Substitution analysis of a minibinder against a cyanobacterial acyl carrier protein

The binder covers a largely helical surface of the acyl carrier protein from Cyanophyceae, where serines and small nonpolar residues lie alongside several glutamates, a proline-containing loop and a tyrosine.

Target sequence: MPIIDSVSNTSVSSTDNGHIAPPQEPITAATIQAWLVSYLAEMLEIEPDEVDITLDFNDYGLDSSAAVGITGDLEEWLKQELAPTLLYDYPSVESLAQHLANELKGEA

The starting design is a 67-residue minibinder that meets this surface with its first and fourth helices.

Starting sequence: SLGSPRYLKKLAQLGEMARKLYKEHPKEFEEFFKKNPKYKKIFDSGIYNEAFAFFFFDILDFLKAKQ

Co-folded model of the target and the binder:
């Protein structure tokens, strides 16, 4: 398809609209952790380095409405349906990021 | 965002989970509602919205403490 000459799709004309893109970085536990740290820092109005990745979300003062909202935003970013009790079951940044990374490895 | 279709879908899924748990633990749910009567009204309405989400994890903790 990306061949230039008129032989059965010889060009690289970007008419295919996303055919040439840089490689996507894989989503890993570290990537998910960074996303969560940035999200929580913005939500709590603290610096990212003040986010304790081992602290339970409830101990930050996050309620279950916020937990459900975070889950919805995670779904949008990861393009994967997530259980509505996800943050109850994996209640820290560290445990949640590791769990999600493990699930994505099985599917990627 | 709290108003998004995805957030609302998650709330509906929590409501379905709560109904299943109520069938399994009706006495414990009614005990929780005696201590939290405003949530009884929300639960009985069948409308699981942001107000329901504020207490659902508390219900889960209450059930775990009874087991």
């Amino acid at each position: 398809m990306p061949i230039i000459d008129s032989v059965s799709n010889t060009s690289v004309s970007s008419t295919d609209n996303g055919h040439i893109a840089p490689p996507q970085e894989p989503i890993t536990a570290a990537t998910i952790q960074a996303w969560l740290v940035s999200y929580l820092a913005e939500m709590l109005e603290i610096e990212p380095d003040e986010v304790d990745i081992t602290l339970d979300f409830n101990d930050y003062g996050l309620d279950s409405s916020a937990a459900v909202g975070i889950t919805g935003d995670l779904e949008e970013w990861l393009k994967q349906e997530l259980a509505p009790t996800l943050l109850y079951d994996y209640p820290s940044v560290e445990s949640l990021a590791q769990h999600l990374a493990n699930e994505l490895k099985g599917e990627a | 965002s709290l108003g998004s279709p995805r957030y609302l879908k998650k709330l509906a899924q929590l409501g379905e989970m709560a109904r299943k748990l109520y069938k399994e633990h009706p006495k414990e749910f009614e005990e929780f509602f005696k201590k939290n009567p405003k949530y009884k009204k929300i639960f009985d309405s069948g409308i699981y919205n942001e107000a329901f989400a504020f207490f659902f994890f508390d219900i889960l903790d209450f059930l775990k403490a009874k087991q």

All structures and binding effects described here are computational estimates that experiments would have to confirm. Each variant carries substitutions in the binder and is compared with the baseline, the best design up to that point.

1. With p.Asp61Glu, predicted affinity falls. In the baseline, Asp61 of helix 4 hydrogen-bonds to target Tyr88 and rests against it. Glutamate keeps the charge but adds a methylene, so reach may matter here, although the variant cannot be placed on the target with confidence.

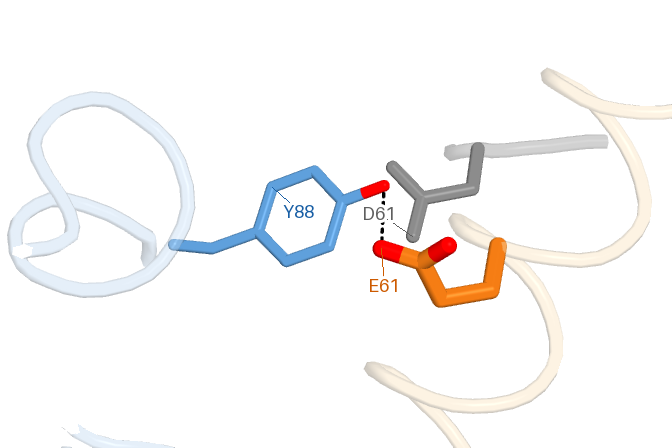
The p.Asp61Glu site beside target Tyr88, with the old side chain in gray, the new one in orange and target residues in blue. Dashes in these pictures mark polar contacts in a single prediction; the text counts only contacts that most of the models share.

2. The pair p.Lys10Asp and p.Ala53Gln is predicted to be strongly deleterious. Lys10 of helix 1 forms a salt bridge with target Glu75 and a hydrogen bond to the backbone of target Leu82, while the backbone of Ala53 in helix 4 bonds to target Ser64. Aspartate would plausibly repel the glutamate, but the variant has no reliable pose and the two effects cannot be separated.

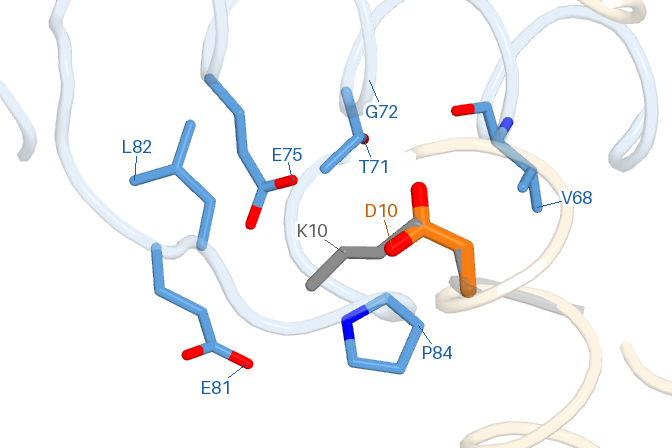
The p.Lys10Asp substitution, overlaid on the earlier pose, near target Glu75, Glu81 and Leu82.

3. The p.Tyr7Asp variant is expected to be a weaker binder. Tyr7 of helix 1 hydrogen-bonds to target Ser65 and covers target Val68 and Gly69. The new contacts are uncertain, but a short, charged side chain seems a poor replacement for a ring over this nonpolar patch.

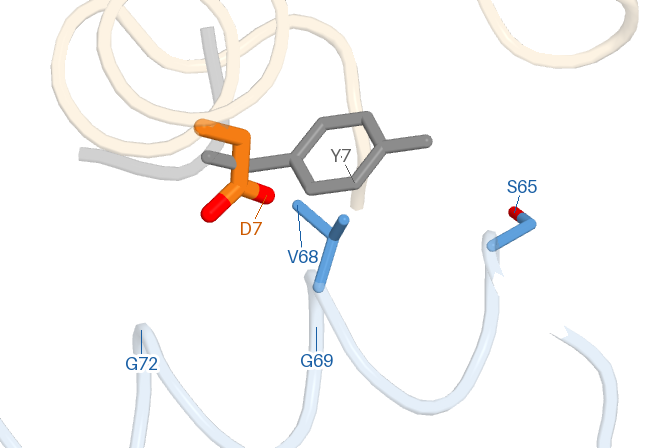
The p.Tyr7Asp site with target Ser65, Val68, Gly69 and Gly72.

4. Predicted affinity falls sharply with p.Leu2Pro, p.Leu11Pro and p.Asp61Asn. Leu2 lies in a loop with no lasting target contact, and Leu11 only grazes target Val68. Proline at position 11 may disrupt helix 1, and asparagine removes the charge beside target Tyr88. No dependable complex emerges to distinguish these explanations.

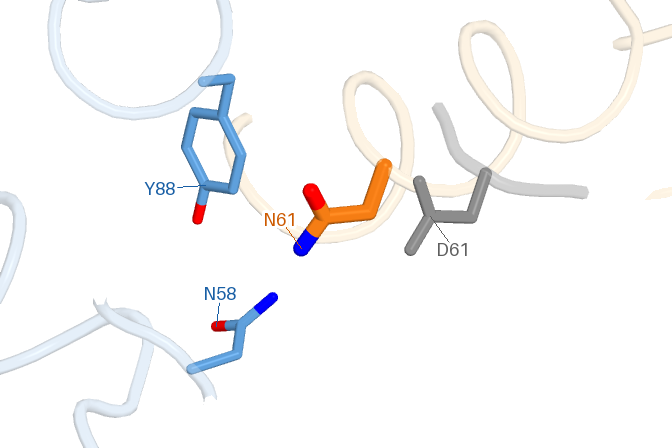
The p.Asp61Asn site with target Asn58 and Tyr88.

5. On its own, p.Phe57Asn is predicted to be highly deleterious. Phe57 of helix 4 sits against target Ser64, Ala67 and Tyr88, and the variant has no well-defined binding mode. A small polar amide probably cannot supply the nonpolar surface that the ring buries.

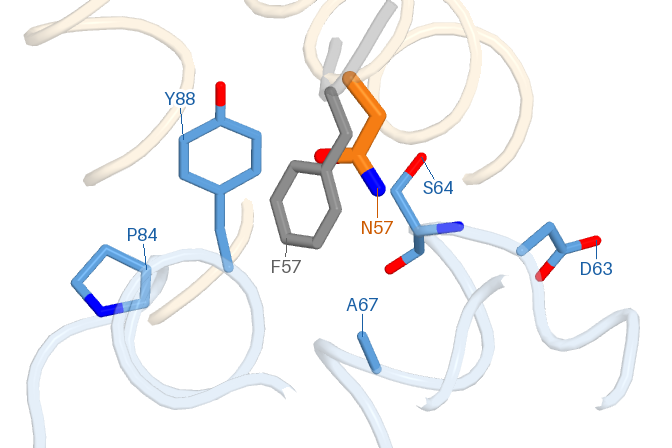
The p.Phe57Asn substitution, overlaid on the earlier pose, near target Ser64, Ala67 and Tyr88.

6. Combining p.Leu11Met, p.Phe57Ile and p.Leu60Phe is expected to give a much weaker binder. Phe57 and Leu60 both lean on target Tyr88, whereas Leu11 is peripheral. All the replacements are hydrophobic, which suggests that shape also matters, but the pose is unresolved and no single substitution can be blamed.

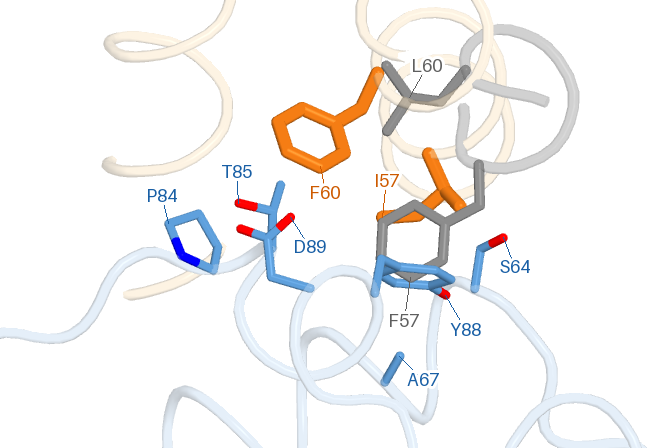
The p.Phe57Ile and p.Leu60Phe sites near target Ser64, Ala67, Thr85 and Tyr88.

7. With p.Arg6Tyr and p.Lys34Ala, predicted affinity rises. Tyr6 of helix 1 covers target Gly72, Glu75 and Glu76 as arginine does, and although the arginine's salt bridge to Glu75 is lost, binder Lys9 gains one. A flat ring may suit the surface left open by the glycine. Position 34 in helix 2 has no stable target contact before or after, though an indirect contribution is possible. Both substitutions enter the baseline.

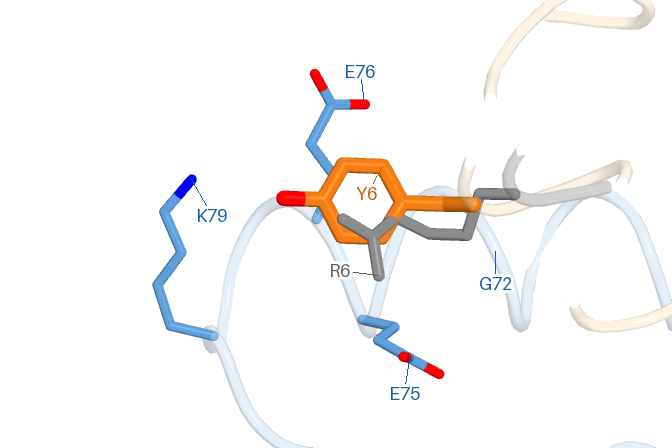
The p.Arg6Tyr site with target Gly72, Glu75, Glu76 and Lys79.

8. Together, p.Gly15Ala, p.Arg19Lys and p.Phe56Pro are predicted to be roughly neutral. Neither helix 1 position engages the target steadily. In helix 4, Phe56 only brushes target Ser64 and Thr85, and proline retains the light touch on Ser64, so little interface appears to be at stake. The baseline is unchanged.

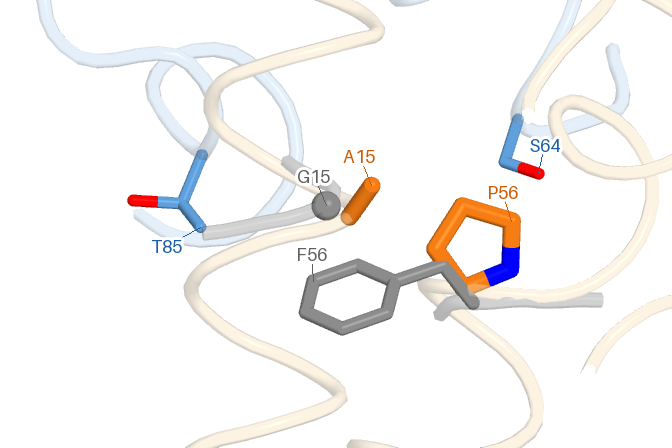
The p.Phe56Pro and p.Gly15Ala sites, shown with target Ser64 and Thr85.

9. A large fall in predicted affinity follows p.Tyr6Lys with p.Gln13Glu. Lysine scarcely reaches the patch that tyrosine covers. Gln13 of helix 1 hydrogen-bonds to target Glu81, whereas glutamate, while still touching target Pro84, puts a like charge beside it. Both lost packing and repulsion may contribute.

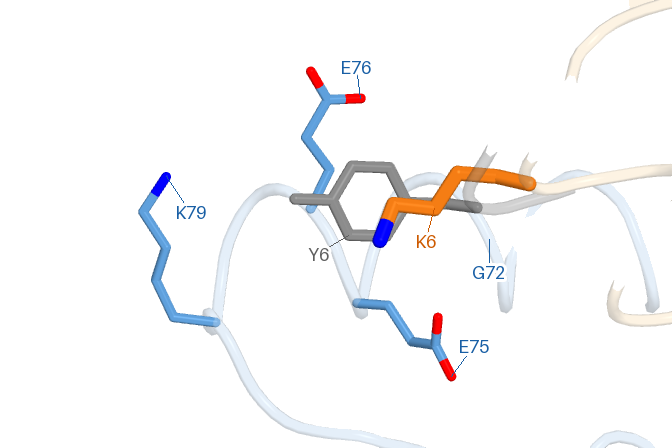
The p.Tyr6Lys site with target Gly72, Glu75, Glu76 and Lys79.

10. Pairing p.Tyr6Lys with p.Asp61Phe is predicted to be severely deleterious. Lys6 again makes only marginal contact. Phe61 lies against target Asn58 and Tyr88 but cannot keep the aspartate's side-chain hydrogen bond, and binder Ala53 loses its bond to target Ser64. New packing by binder Phe54 and Phe57 apparently fails to compensate.

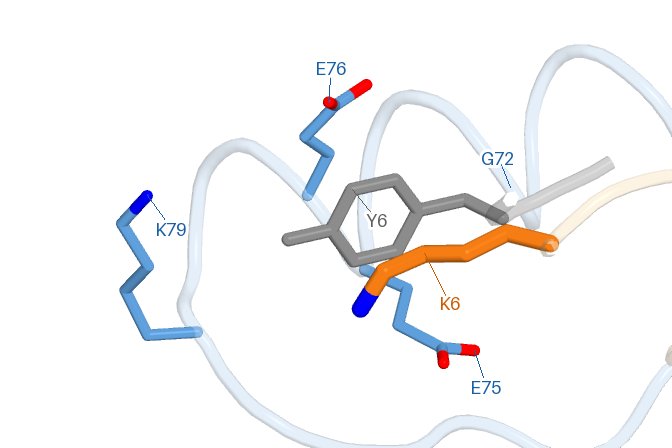
The p.Tyr6Lys site in this variant, near target Gly72, Glu75 and Glu76.

11. The variant carrying p.Lys10Phe and p.Phe57Ala is expected to be a far weaker binder. It removes both the charge paired with target Glu75 and the ring lying against target Ala67 and Tyr88. Both interface helices probably suffer, though the modelled arrangement is too uncertain to show how.

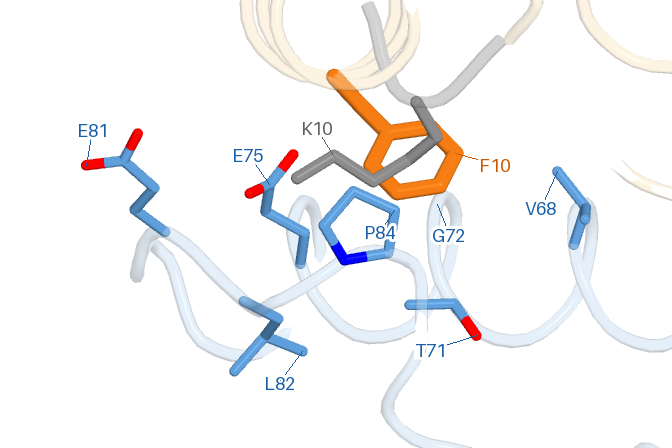
The p.Lys10Phe site near target Thr71, Glu75, Leu82 and Pro84.

12. Predicted affinity falls steeply with p.Lys10Tyr alone. Tyrosine contacts target Val68, Thr71, Gly72 and Pro84 and hydrogen-bonds to Glu75, but the lysine's salt bridge and its bond to the target Leu82 backbone disappear. Binder Lys9 and Gln13 also lose their polar links to target Glu81. The ammonium group thus seems to support a network that aromatic packing cannot replace.

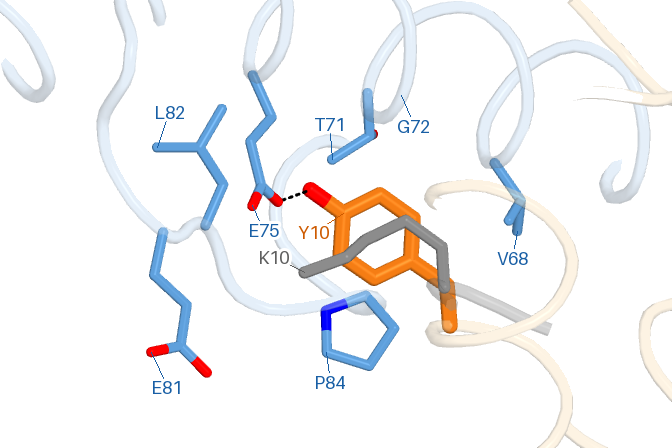
The p.Lys10Tyr site near target Val68, Thr71, Gly72, Glu75 and Pro84.

13. The substitution p.Lys9Trp is predicted to be deleterious. Lys9 of helix 1 forms salt bridges with target Glu75 and Glu81, which tryptophan merely skims. Loss of charge complementarity is the likely cause.

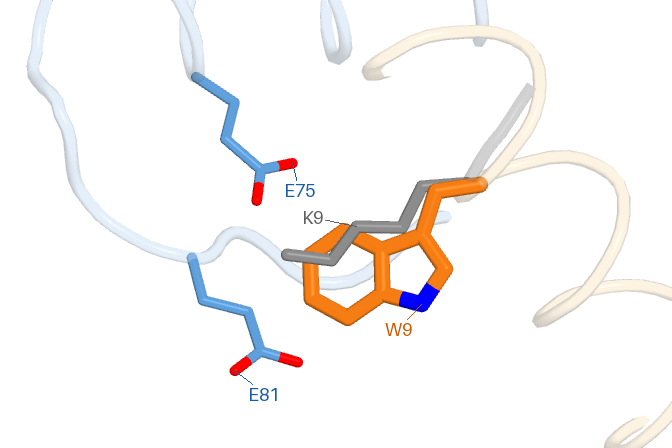
The p.Lys9Trp site with target Glu75 and Glu81.

14. With p.Phe56Leu, the design is expected to be a stronger binder. Leucine itself hardly touches target Thr85, but other contacts shift. Binder Leu11 and Phe57 now meet target Val68, Phe57 leaves target Thr85, and Ala53 trades its hydrogen bond to target Ser64 and its contact with Ser65 for packing on Ser64. The benefit may therefore come indirectly, from how the helices settle. Leu56 is carried forward.

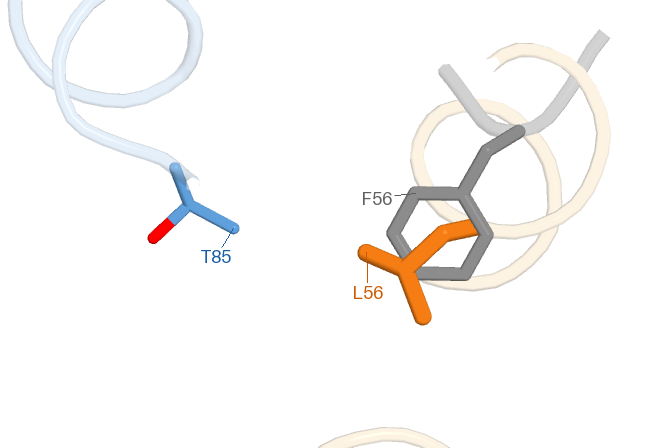
The p.Phe56Leu site with target Thr85.

15. The combination of p.Tyr6Arg, p.Leu8Tyr and p.Phe54Leu makes predicted affinity fall markedly. The restored arginine contacts target Gly72 and Glu76 but misses Glu75, and position 8 stays out of the interface. In helix 4, Leu54 keeps target Asp63 but loses Ser64, and Phe57 parts from target Val68. Thinner packing along both helices is a plausible explanation.

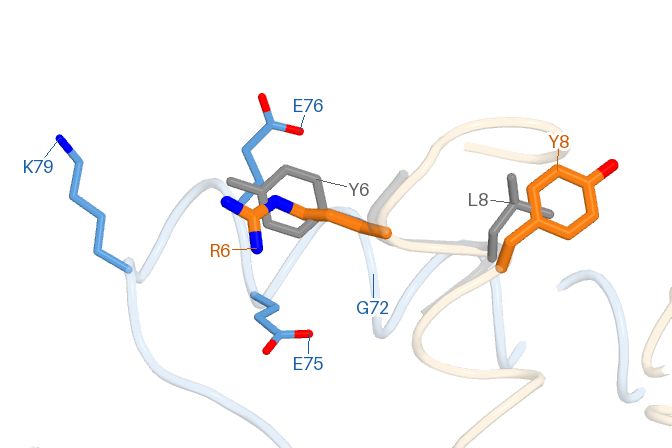
The p.Tyr6Arg and p.Leu8Tyr sites, shown with target Gly72, Glu75 and Glu76.

16. A much weaker binder is expected from p.Asp61Lys. Asp61 makes side-chain and backbone hydrogen bonds with target Tyr88, whereas lysine only grazes target Asn58 and Tyr88. Binder Phe57 also shifts from target Ala67 to Thr85. Taken with the glutamate variant, this suggests that the site prefers a short hydrogen-bond acceptor.

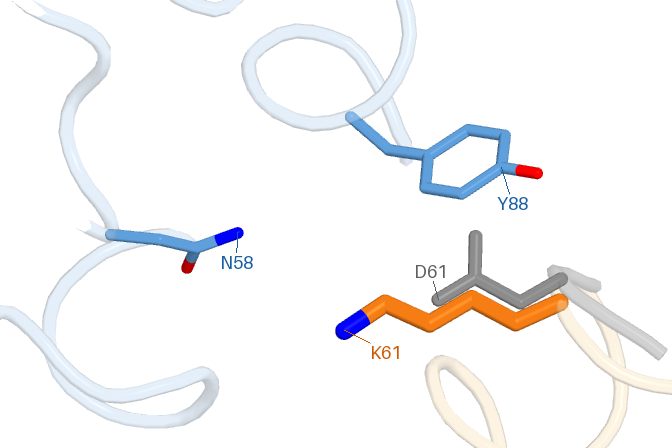
The p.Asp61Lys site with target Asn58 and Tyr88.

17. Jointly, p.Gly15Ala and p.Asn49Asp are predicted to be deleterious. Neither position 15 in helix 1 nor loop position 49 holds a target contact before or after, so direct interactions do not explain the result. Elsewhere, binder Leu11 loses its packing on target Val68, as does binder Glu50 on target Ser65.

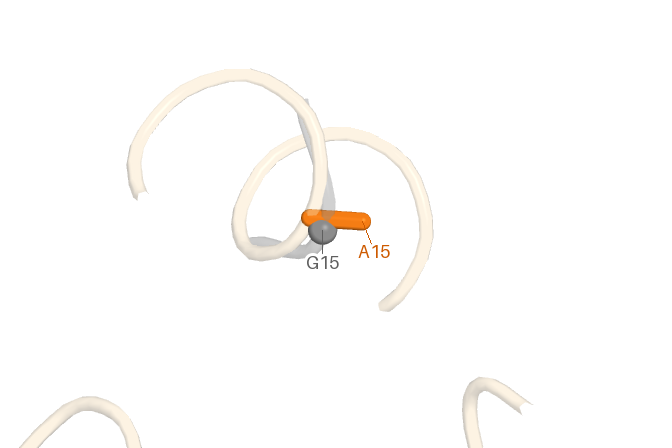
The p.Gly15Ala site, with no target residue near enough to be drawn.

18. Predicted affinity rises with p.Asn49Asp, p.Glu50Ala and p.Ala53Thr. Where Ala53 contacts only target Ser64, threonine fits against Ser64, Ser65 and Val68 and hydrogen-bonds to the Ser65 backbone. Binder Ala50 largely withdraws from that serine, Asp49 has no persistent contact, and Leu11 loses its packing on target Val68. Threonine's hydroxyl and methyl groups plausibly suit this mixed patch, although its effect is not isolated. All three substitutions are retained.

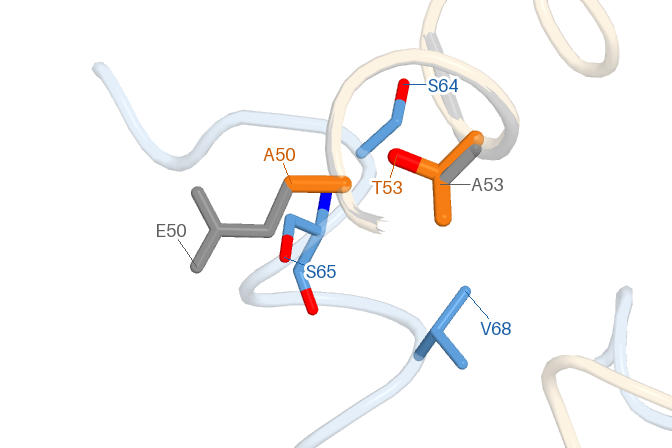
The p.Ala53Thr and p.Glu50Ala sites with target Ser64, Ser65 and Val68.

Variant 18 is the best design overall, with a predicted affinity far above that of the start. It carries p.Arg6Tyr, p.Lys34Ala, p.Asn49Asp, p.Glu50Ala, p.Ala53Thr and p.Phe56Leu, and its interface is modelled with confidence.

Final sequence: SLGSPYYLKKLAQLGEMARKLYKEHPKEFEEFFAKNPKYKKIFDSGIYDAAFTFFLFDILDFLKAKQ

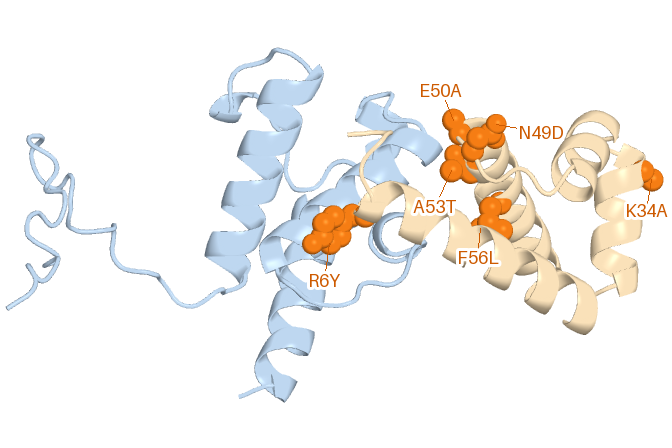
The final complex, with the target in pale blue, the binder in pale orange and the side chains that differ from the start as orange spheres.

On binder helix 1, the predictions favor lysines at positions 9 and 10 to pair with target Glu75 and Glu81, supported by a neutral hydrogen-bonding residue at 13. They also favor tyrosines at 6 and 7 over the target helix around Gly69 and Gly72. Binder Leu14 and Met17 cover target Pro84, but alternatives remain untested.

On helix 4, the favored arrangement has phenylalanine at 57 and aspartate at 61 against target Tyr88, with leucine at the marginal position 56. Binder Thr53 and Phe54 over the target serines, and Leu60 beside Tyr88, complete the interface, though their support comes only from combined substitutions. The predictions argue against acidic residues facing the target glutamates, aromatic replacements for the paired lysines, smaller side chains at 57 and longer ones at 61.